Mutations in a minibinder against an mRNA interferase

The target was an mRNA interferase with the sequence: MPVKRGNLFWVNLNPTRGSEQAGRRPVLVIQNDIGNEIASTVIIAPLTTKSFSKEYPTNVNLPKSVSSLKSDSTILLSQIRTIDKRRLEKKIGHLPQVYLEKVNEAIKISLALS

The starting minibinder was: PDYTADLRLVKSIIVRKKVELREKARAVREAKRSGASEAKLRRVTWEFKKTALLLKIAYLYKDFFKRELQ

Computed backbone of the complex, before any changes:
Amino acid sequence: MPVKRGNLFWVNLNPTRGSEQAGRRPVLVIQNDIGNEIASTVIIAPLTTKSFSKEYPTNVNLPKSVSSLKSDSTILLSQIRTIDKRRLEKKIGHLPQVYLEKVNEAIKISLALS
Amino acid sequence: PDYTADLRLVKSIIVRKKVELREKARAVREAKRSGASEAKLRRVTWEFKKTALLLKIAYLYKDFFKRELQ
């Protein structure tokens, strides 16, 4: 299955260690598409439906009408990580350009890039 | 590490991205000439810029692999 920057996927995080949460979670692919073709790993940011008492500039709010998920969600660019591509399961969809621009700005803030 | 296969792969990606870039450049010119909607023009321009960036990134990978194989 081709993997592109801006794709949303379900990821299976089983097995877990210690107090880590198990189960499927939606993630956003943020790795560039050259890396997506060459590497066996992919760089992702997780989505959460968790409510926050504070807003952070590294978060991107994502309405369910855009994500095709059951609930509104937030993309957490403070929690960038690498996973094996084989952990990617069902493709959920692809973010519209306007949301990818918001993600780009959140990444710059998170990683102190200009 | 032997980057021979990596170099071959990125070279094929570069060839493909050059073709895509020419096609997307044509799409931008056609949208301008035909008076396409603002939304259409923004989309084709974004796609062109994205492809141009990917081609630049591909050359950075290629240059790295070539240096490692010398």
């Amino acid at each position: 299955m081709p993997v592109k920057r801006g794709n949303l996927f379900w990821v299976n995080l089983n097995p877990t260690r210690g107090s880590e949460q198990a189960g499927r979670r939606p993630v956003l692919v943020i790795q560039n598409d050259i890396g997506n073709e060459i590497a066996s790993t992919v760089i992702i940011a997780p989505l959460t439906t968790k409510s926050f008492s504070k807003e952070y500039p590294t978060n991107v709010n994502l309405p369910k009408s855009v994500s095709s998920l059951k609930s509104d969600s937030t993309i957490l660019l403070s929690q960038i990580r690498t996973i094996d591509k084989r952990r990617l399961e069902k493709k959920i969809g692809h973010l519209p350009q306007v949301y990818l621009e918001k993600v780009n700005e959140a990444i710059k803030i998170s990683l102190a890039l200009s | 590490p032997d980057y021979t296969a990596d170099l071959r792969l990125v070279k094929s990606i570069i060839v493909r991205k050059k073709v895509e870039l020419r096609e997307k450049a044509r799409a931008v010119r056609e949208a301008k000439r035909s008076g396409a909607s603002e939304a259409k023009l923004r989309r084709v321009t974004w796609e062109f810029k994205k492809t141009a960036l990917l081609l630049k990134i591909a050359y950075l990978y290629k240059d790295f692999f070539k240096r490692e194989l010398q």

All structures and binding changes described here were computed, and none was measured in the laboratory.

The first step, L9K/L54M/I57S, was predicted to diminish binding sharply relative to the starting design, which remained the reference. The binder's L9 had rested on the target's I38, L54 on D33 and I34, and I57 on N32 and I34. The variant could not be placed reliably, perhaps because lysine and serine are poor partners for exposed isoleucines.

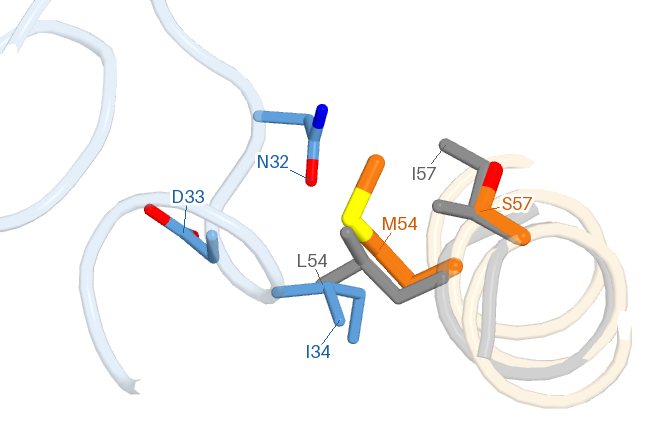
L54M and I57S near the target's N32, D33 and I34, with old side chains gray, new ones orange and target residues blue. In every panel, a dashed line is a polar contact in that particular model; only those that persist from model to model count as bonds in the text.

R16Q/A58L/F65L was expected to reduce affinity greatly, and gave no dependable complex. Glutamine lacks the charge behind R16's salt bridge to the target's E37. Leucine may also have been too bulky where A58 met the target's I34, or too small where F65 covered I38.

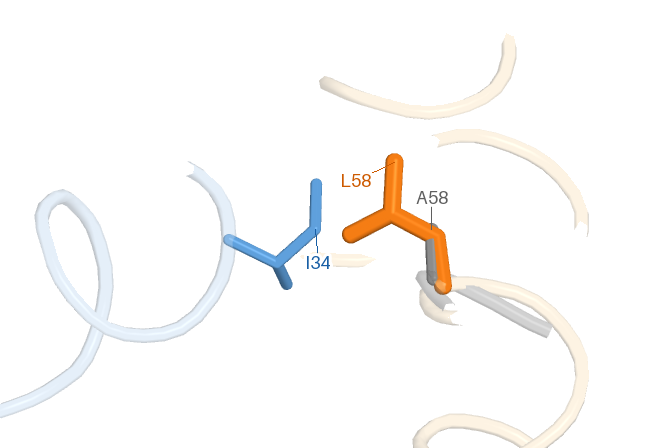
A58L by the target's I34, with the variant laid onto the earlier pose.

With K17Y/R43H/L54W, binding was predicted to be boosted. On the binder's first helix, Y17 reached the target's I34, where lysine had made no lasting contact. On the second, W54 traded leucine's contact with I34 for a spread across R5, N32 and D33, hydrogen bonding to D33. Tryptophan offers both a broad face and an NH donor, which plausibly suited this polar patch. H43, like the arginine before it, only grazed Q97. This variant became the reference.

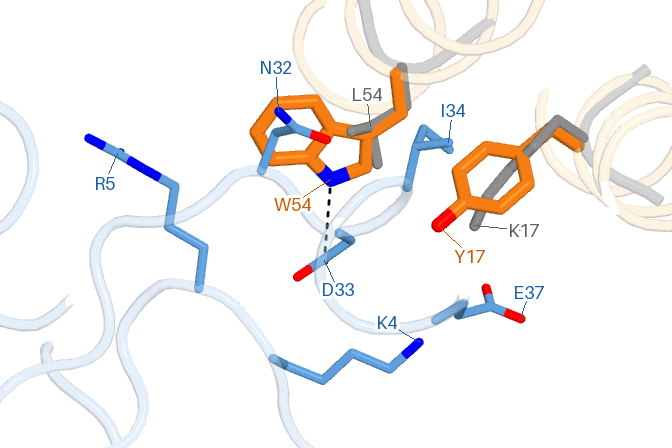
L54W and K17Y among the target's R5, N32, D33, I34 and E37.

A large reduction in affinity was expected from I13L/I57Y/Y61W. The binder's I13 had lain against the target's E37 and I38, I57 against N32 and I34, and Y61 across both isoleucines. All the replacements could still offer nonpolar surface, yet no credible pose emerged, suggesting that shape mattered as well.

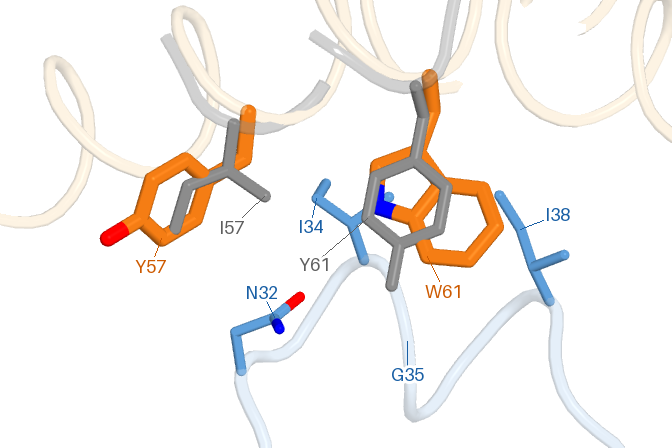
Y61W and I57Y near the target's N32, I34 and I38.

R42Y was predicted to leave binding essentially unchanged. Arginine had just brushed the target's Q97, whereas tyrosine lay against it and hydrogen bonded to E101. The added contacts brought no evident gain, and the mutation was not kept.

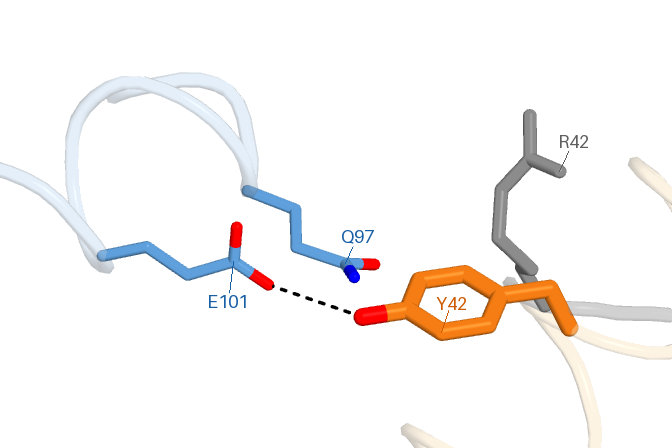
R42Y beside the target's Q97 and E101.

L9K/A58K/Y61V was expected to reduce affinity severely, and left the binder's placement uncertain. All three original residues had touched the target's I34 or I38. Putting charges beside that nonpolar patch while removing an aromatic cover was a likely cause.

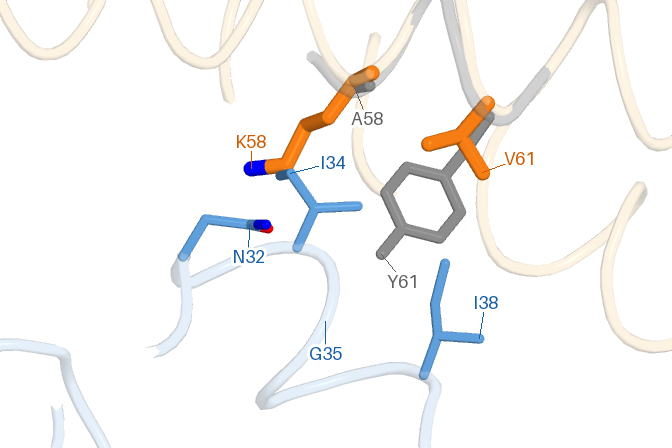
Y61V and A58K near the target's I34 and I38, superimposed on the earlier pose.

On its own, I13R was predicted to diminish binding strongly. The arginine gave up isoleucine's contact with the target's I38 and formed a salt bridge to E37, while the binder's R16 lost its own bridge to that glutamate. New contacts from L9 to E37 and W54 to I34 did not compensate. The new salt bridge apparently just displaced an existing one, at a position better served by a compact nonpolar residue.

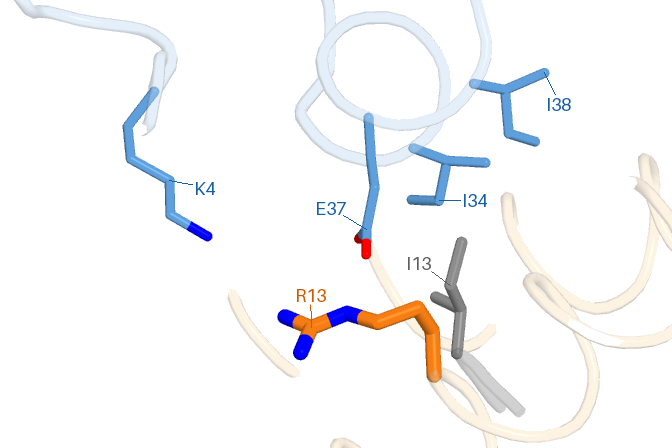
I13R among the target's I34, E37 and I38.

For W46N/I57Y/Y61N, the expectation was a steep reduction in affinity. In the reference, W46 lay on the target's Q97 and L100, while I57 and Y61 shared I34. No trustworthy complex was obtained, possibly because small polar asparagines could not replace the two aromatic surfaces.

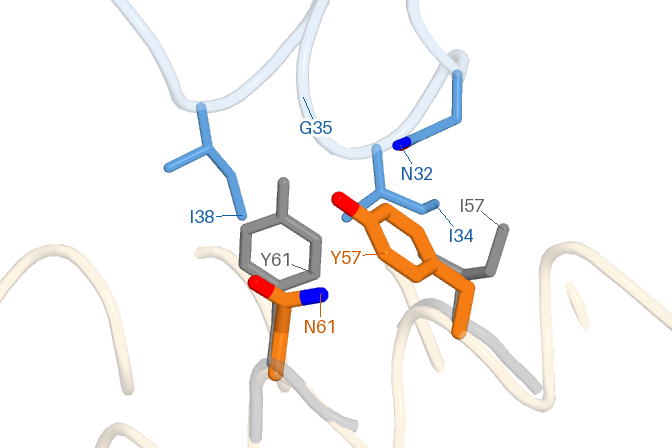
I57Y and Y61N near the target's N32, I34 and I38, overlaid on the earlier pose.

The single mutation D6R was predicted to boost binding, and was carried into the reference. Aspartate had skimmed the target's I38, and arginine held no steady contact. Elsewhere, the binder's W54 picked up I34, while V10 and I13 left I38. These shifts do not readily explain the gain, though a more positive charge near the target's acidic D33 and E37 may have helped.

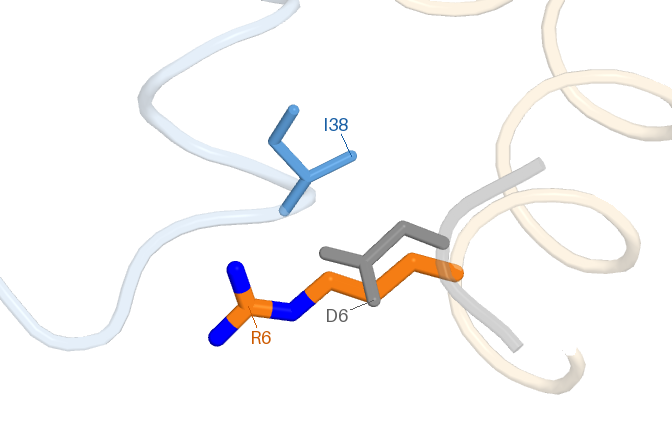
D6R near the target's I38.

R6E/W54L/K62E was expected to reduce affinity substantially. Leucine at 54 still touched the target's D33 and I34, but lost R5, N32 and the hydrogen bond. The binder's W46 also left L100, although V10 and I13 regained I38. E6 only grazed I38, and position 62 made no steady contact in either form. The lost tryptophan and the two charge reversals could each have contributed.

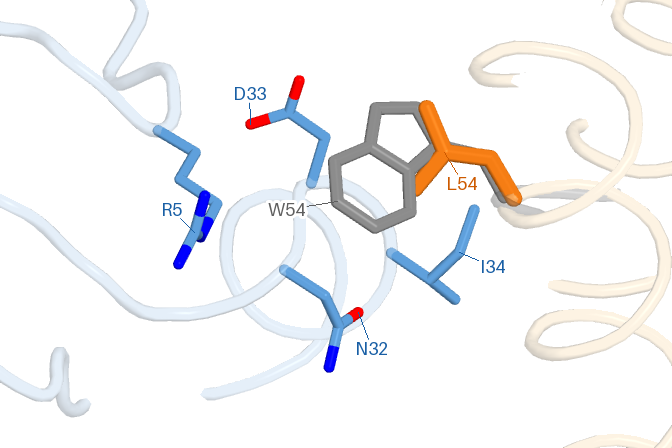
W54L beside the target's R5, N32, D33 and I34.

Binding was predicted to be much diminished by I13Q/W54Y/A58G. Q13 touched the target's I34 and added a hydrogen bond to E37, but Y54 kept only N32 and D33, without tryptophan's hydrogen bond. G58, lacking alanine's methyl group, scarcely reached I34, and W46 came off L100. The new polar contact seemingly could not offset the thinner packing.

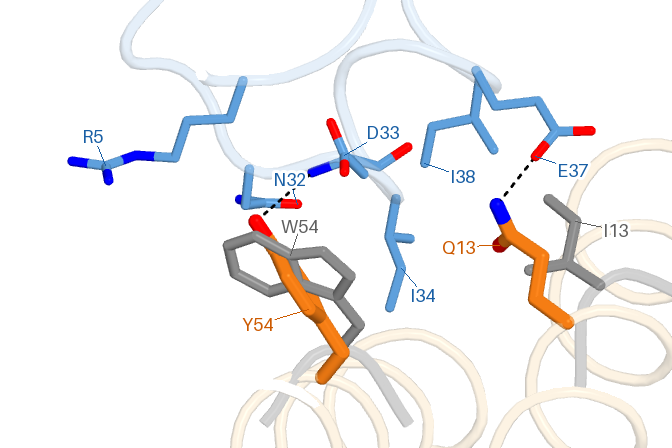
W54Y and I13Q among the target's R5, N32, D33, I34, E37 and I38.

L9A/W46Y/Y61R was expected to reduce affinity heavily, with no reliable pose to inspect. It shortened the binder's side chain on the target's I38, shrank the ring on Q97 and L100, and put a charge where Y61 had spanned I34 and I38. Any of these might have been responsible.

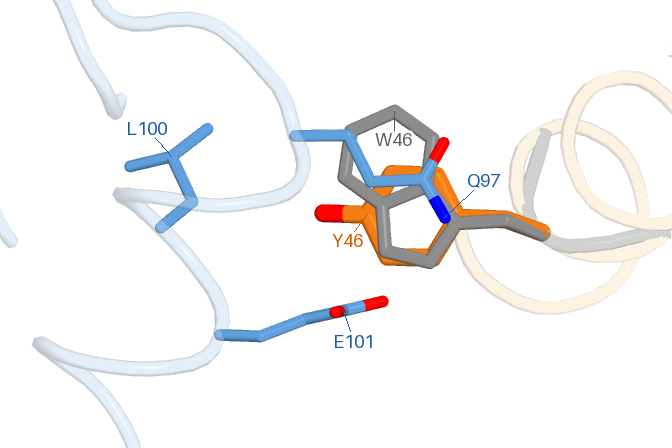
W46Y near the target's Q97, L100 and E101, laid onto the earlier pose.

The prediction for Y17D/I57A/F65M was greatly diminished binding. D17 and A57 hardly reached the target's I34, and M65 hardly reached I38, where their predecessors had all packed. The binder's R6 gained a hydrogen bond to the I38 backbone and W46 met E101, but uncovering the isoleucines probably outweighed both.

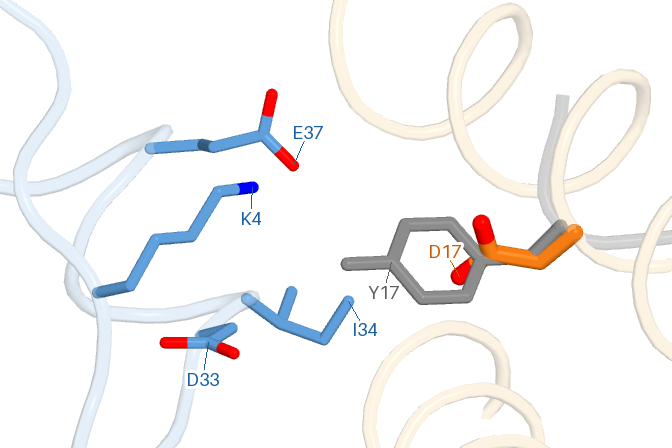
Y17D near the target's D33, I34 and E37.

R16I/H43F/Y61E was expected to reduce affinity markedly, and the complex became uncertain. Isoleucine could not keep the salt bridge to the target's E37, nor phenylalanine the hydrogen bond that H43 by then made to Q97. Glutamate, meanwhile, was presumably ill suited to Y61's place on I34 and I38.

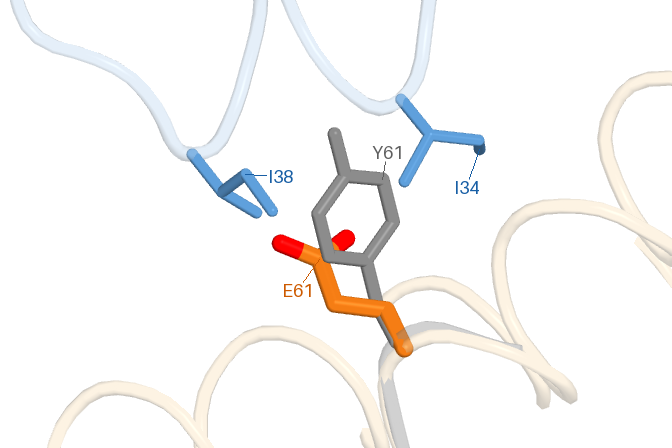
Y61E by the target's I34 and I38, superimposed on the earlier pose.

Y17Q alone was predicted to diminish binding. Glutamine did not hold the tyrosine's contact with the target's I34. Since lysine and aspartate had also failed to pack there, the ring itself seemed to be what the position needed.

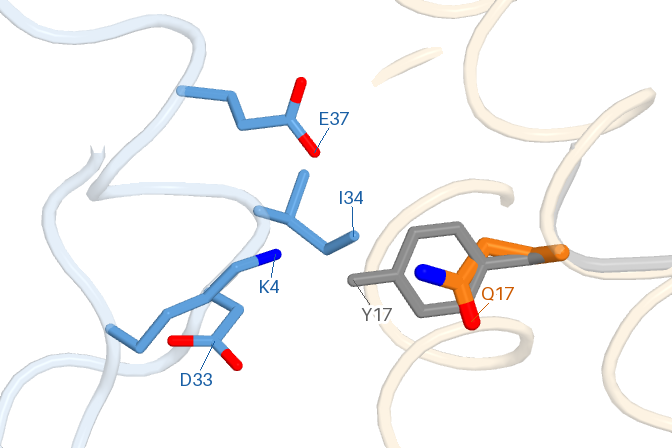
Y17Q near the target's D33, I34 and E37.

T4E/R42Y/K50E was expected to enhance affinity, and became the reference. Y42 again hydrogen bonded to the target's E101, and the binder's H43 now packed against Q97 and added a backbone hydrogen bond to it. Positions 4 and 50 had no steady contact before or after. Because R42Y alone had been neutral in an earlier reference, the gain may have depended on the glutamates or on the combination.

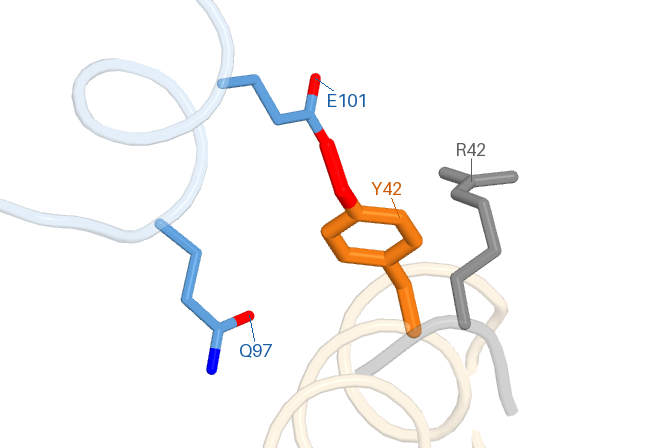
R42Y with the target's Q97 and E101.

Y17K/Y42K/W54L was predicted to diminish binding considerably. The lysines lost the tyrosines' contacts with the target's I34 and E101, and L54 retreated to D33 and I34 without a hydrogen bond. The binder's H43 also lost its packing and backbone bond with Q97, and W46 left L100, suggesting a looser fit across the interface.

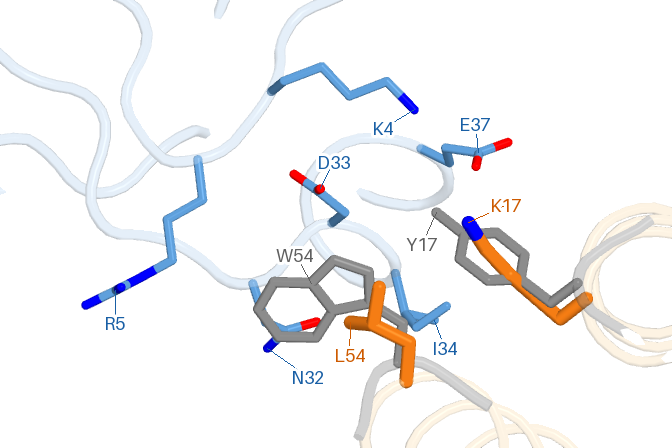
W54L and Y17K among the target's R5, N32, D33, I34 and E37.

The best design therefore carried T4E/D6R/K17Y/R42Y/R43H/K50E/L54W. It had a confidently modelled interface and was predicted to bind far better than the start.

Its sequence was: PDYEARLRLVKSIIVRYKVELREKARAVREAKRSGASEAKLYHVTWEFKETALWLKIAYLYKDFFKRELQ

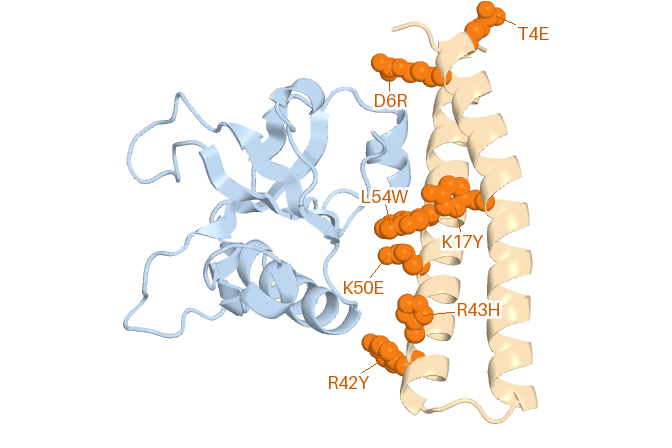
The final complex, with the target pale blue, the binder pale orange and the side chains that differ from the start as orange spheres.

The predictions favored a binder that covered the target's I34 and I38 with well-fitted nonpolar and aromatic side chains: Y17, I57 and a small A58 on I34, L9 and F65 on I38, and Y61 across both. Beside this patch, they favored I13 against the target's E37, R16 as its salt-bridge partner, and a tryptophan at 54 to span R5 through contacts that also took in N32, D33 and I34, with a hydrogen bond to D33. On the target's helix bearing Q97, L100 and E101, the preferred design set a broad W46, flanked by hydrogen bonds from H43 and Y42. Arginine at 6 was favored despite having no steady contact.

The changes to avoid were charged or small polar residues over the isoleucines, a competing arginine at 13, smaller side chains at 54 and larger rings at 57 and 61. Only the preferences at 6, 13 and 17 were established by single mutations, so the others remained inferences from contacts and combined changes.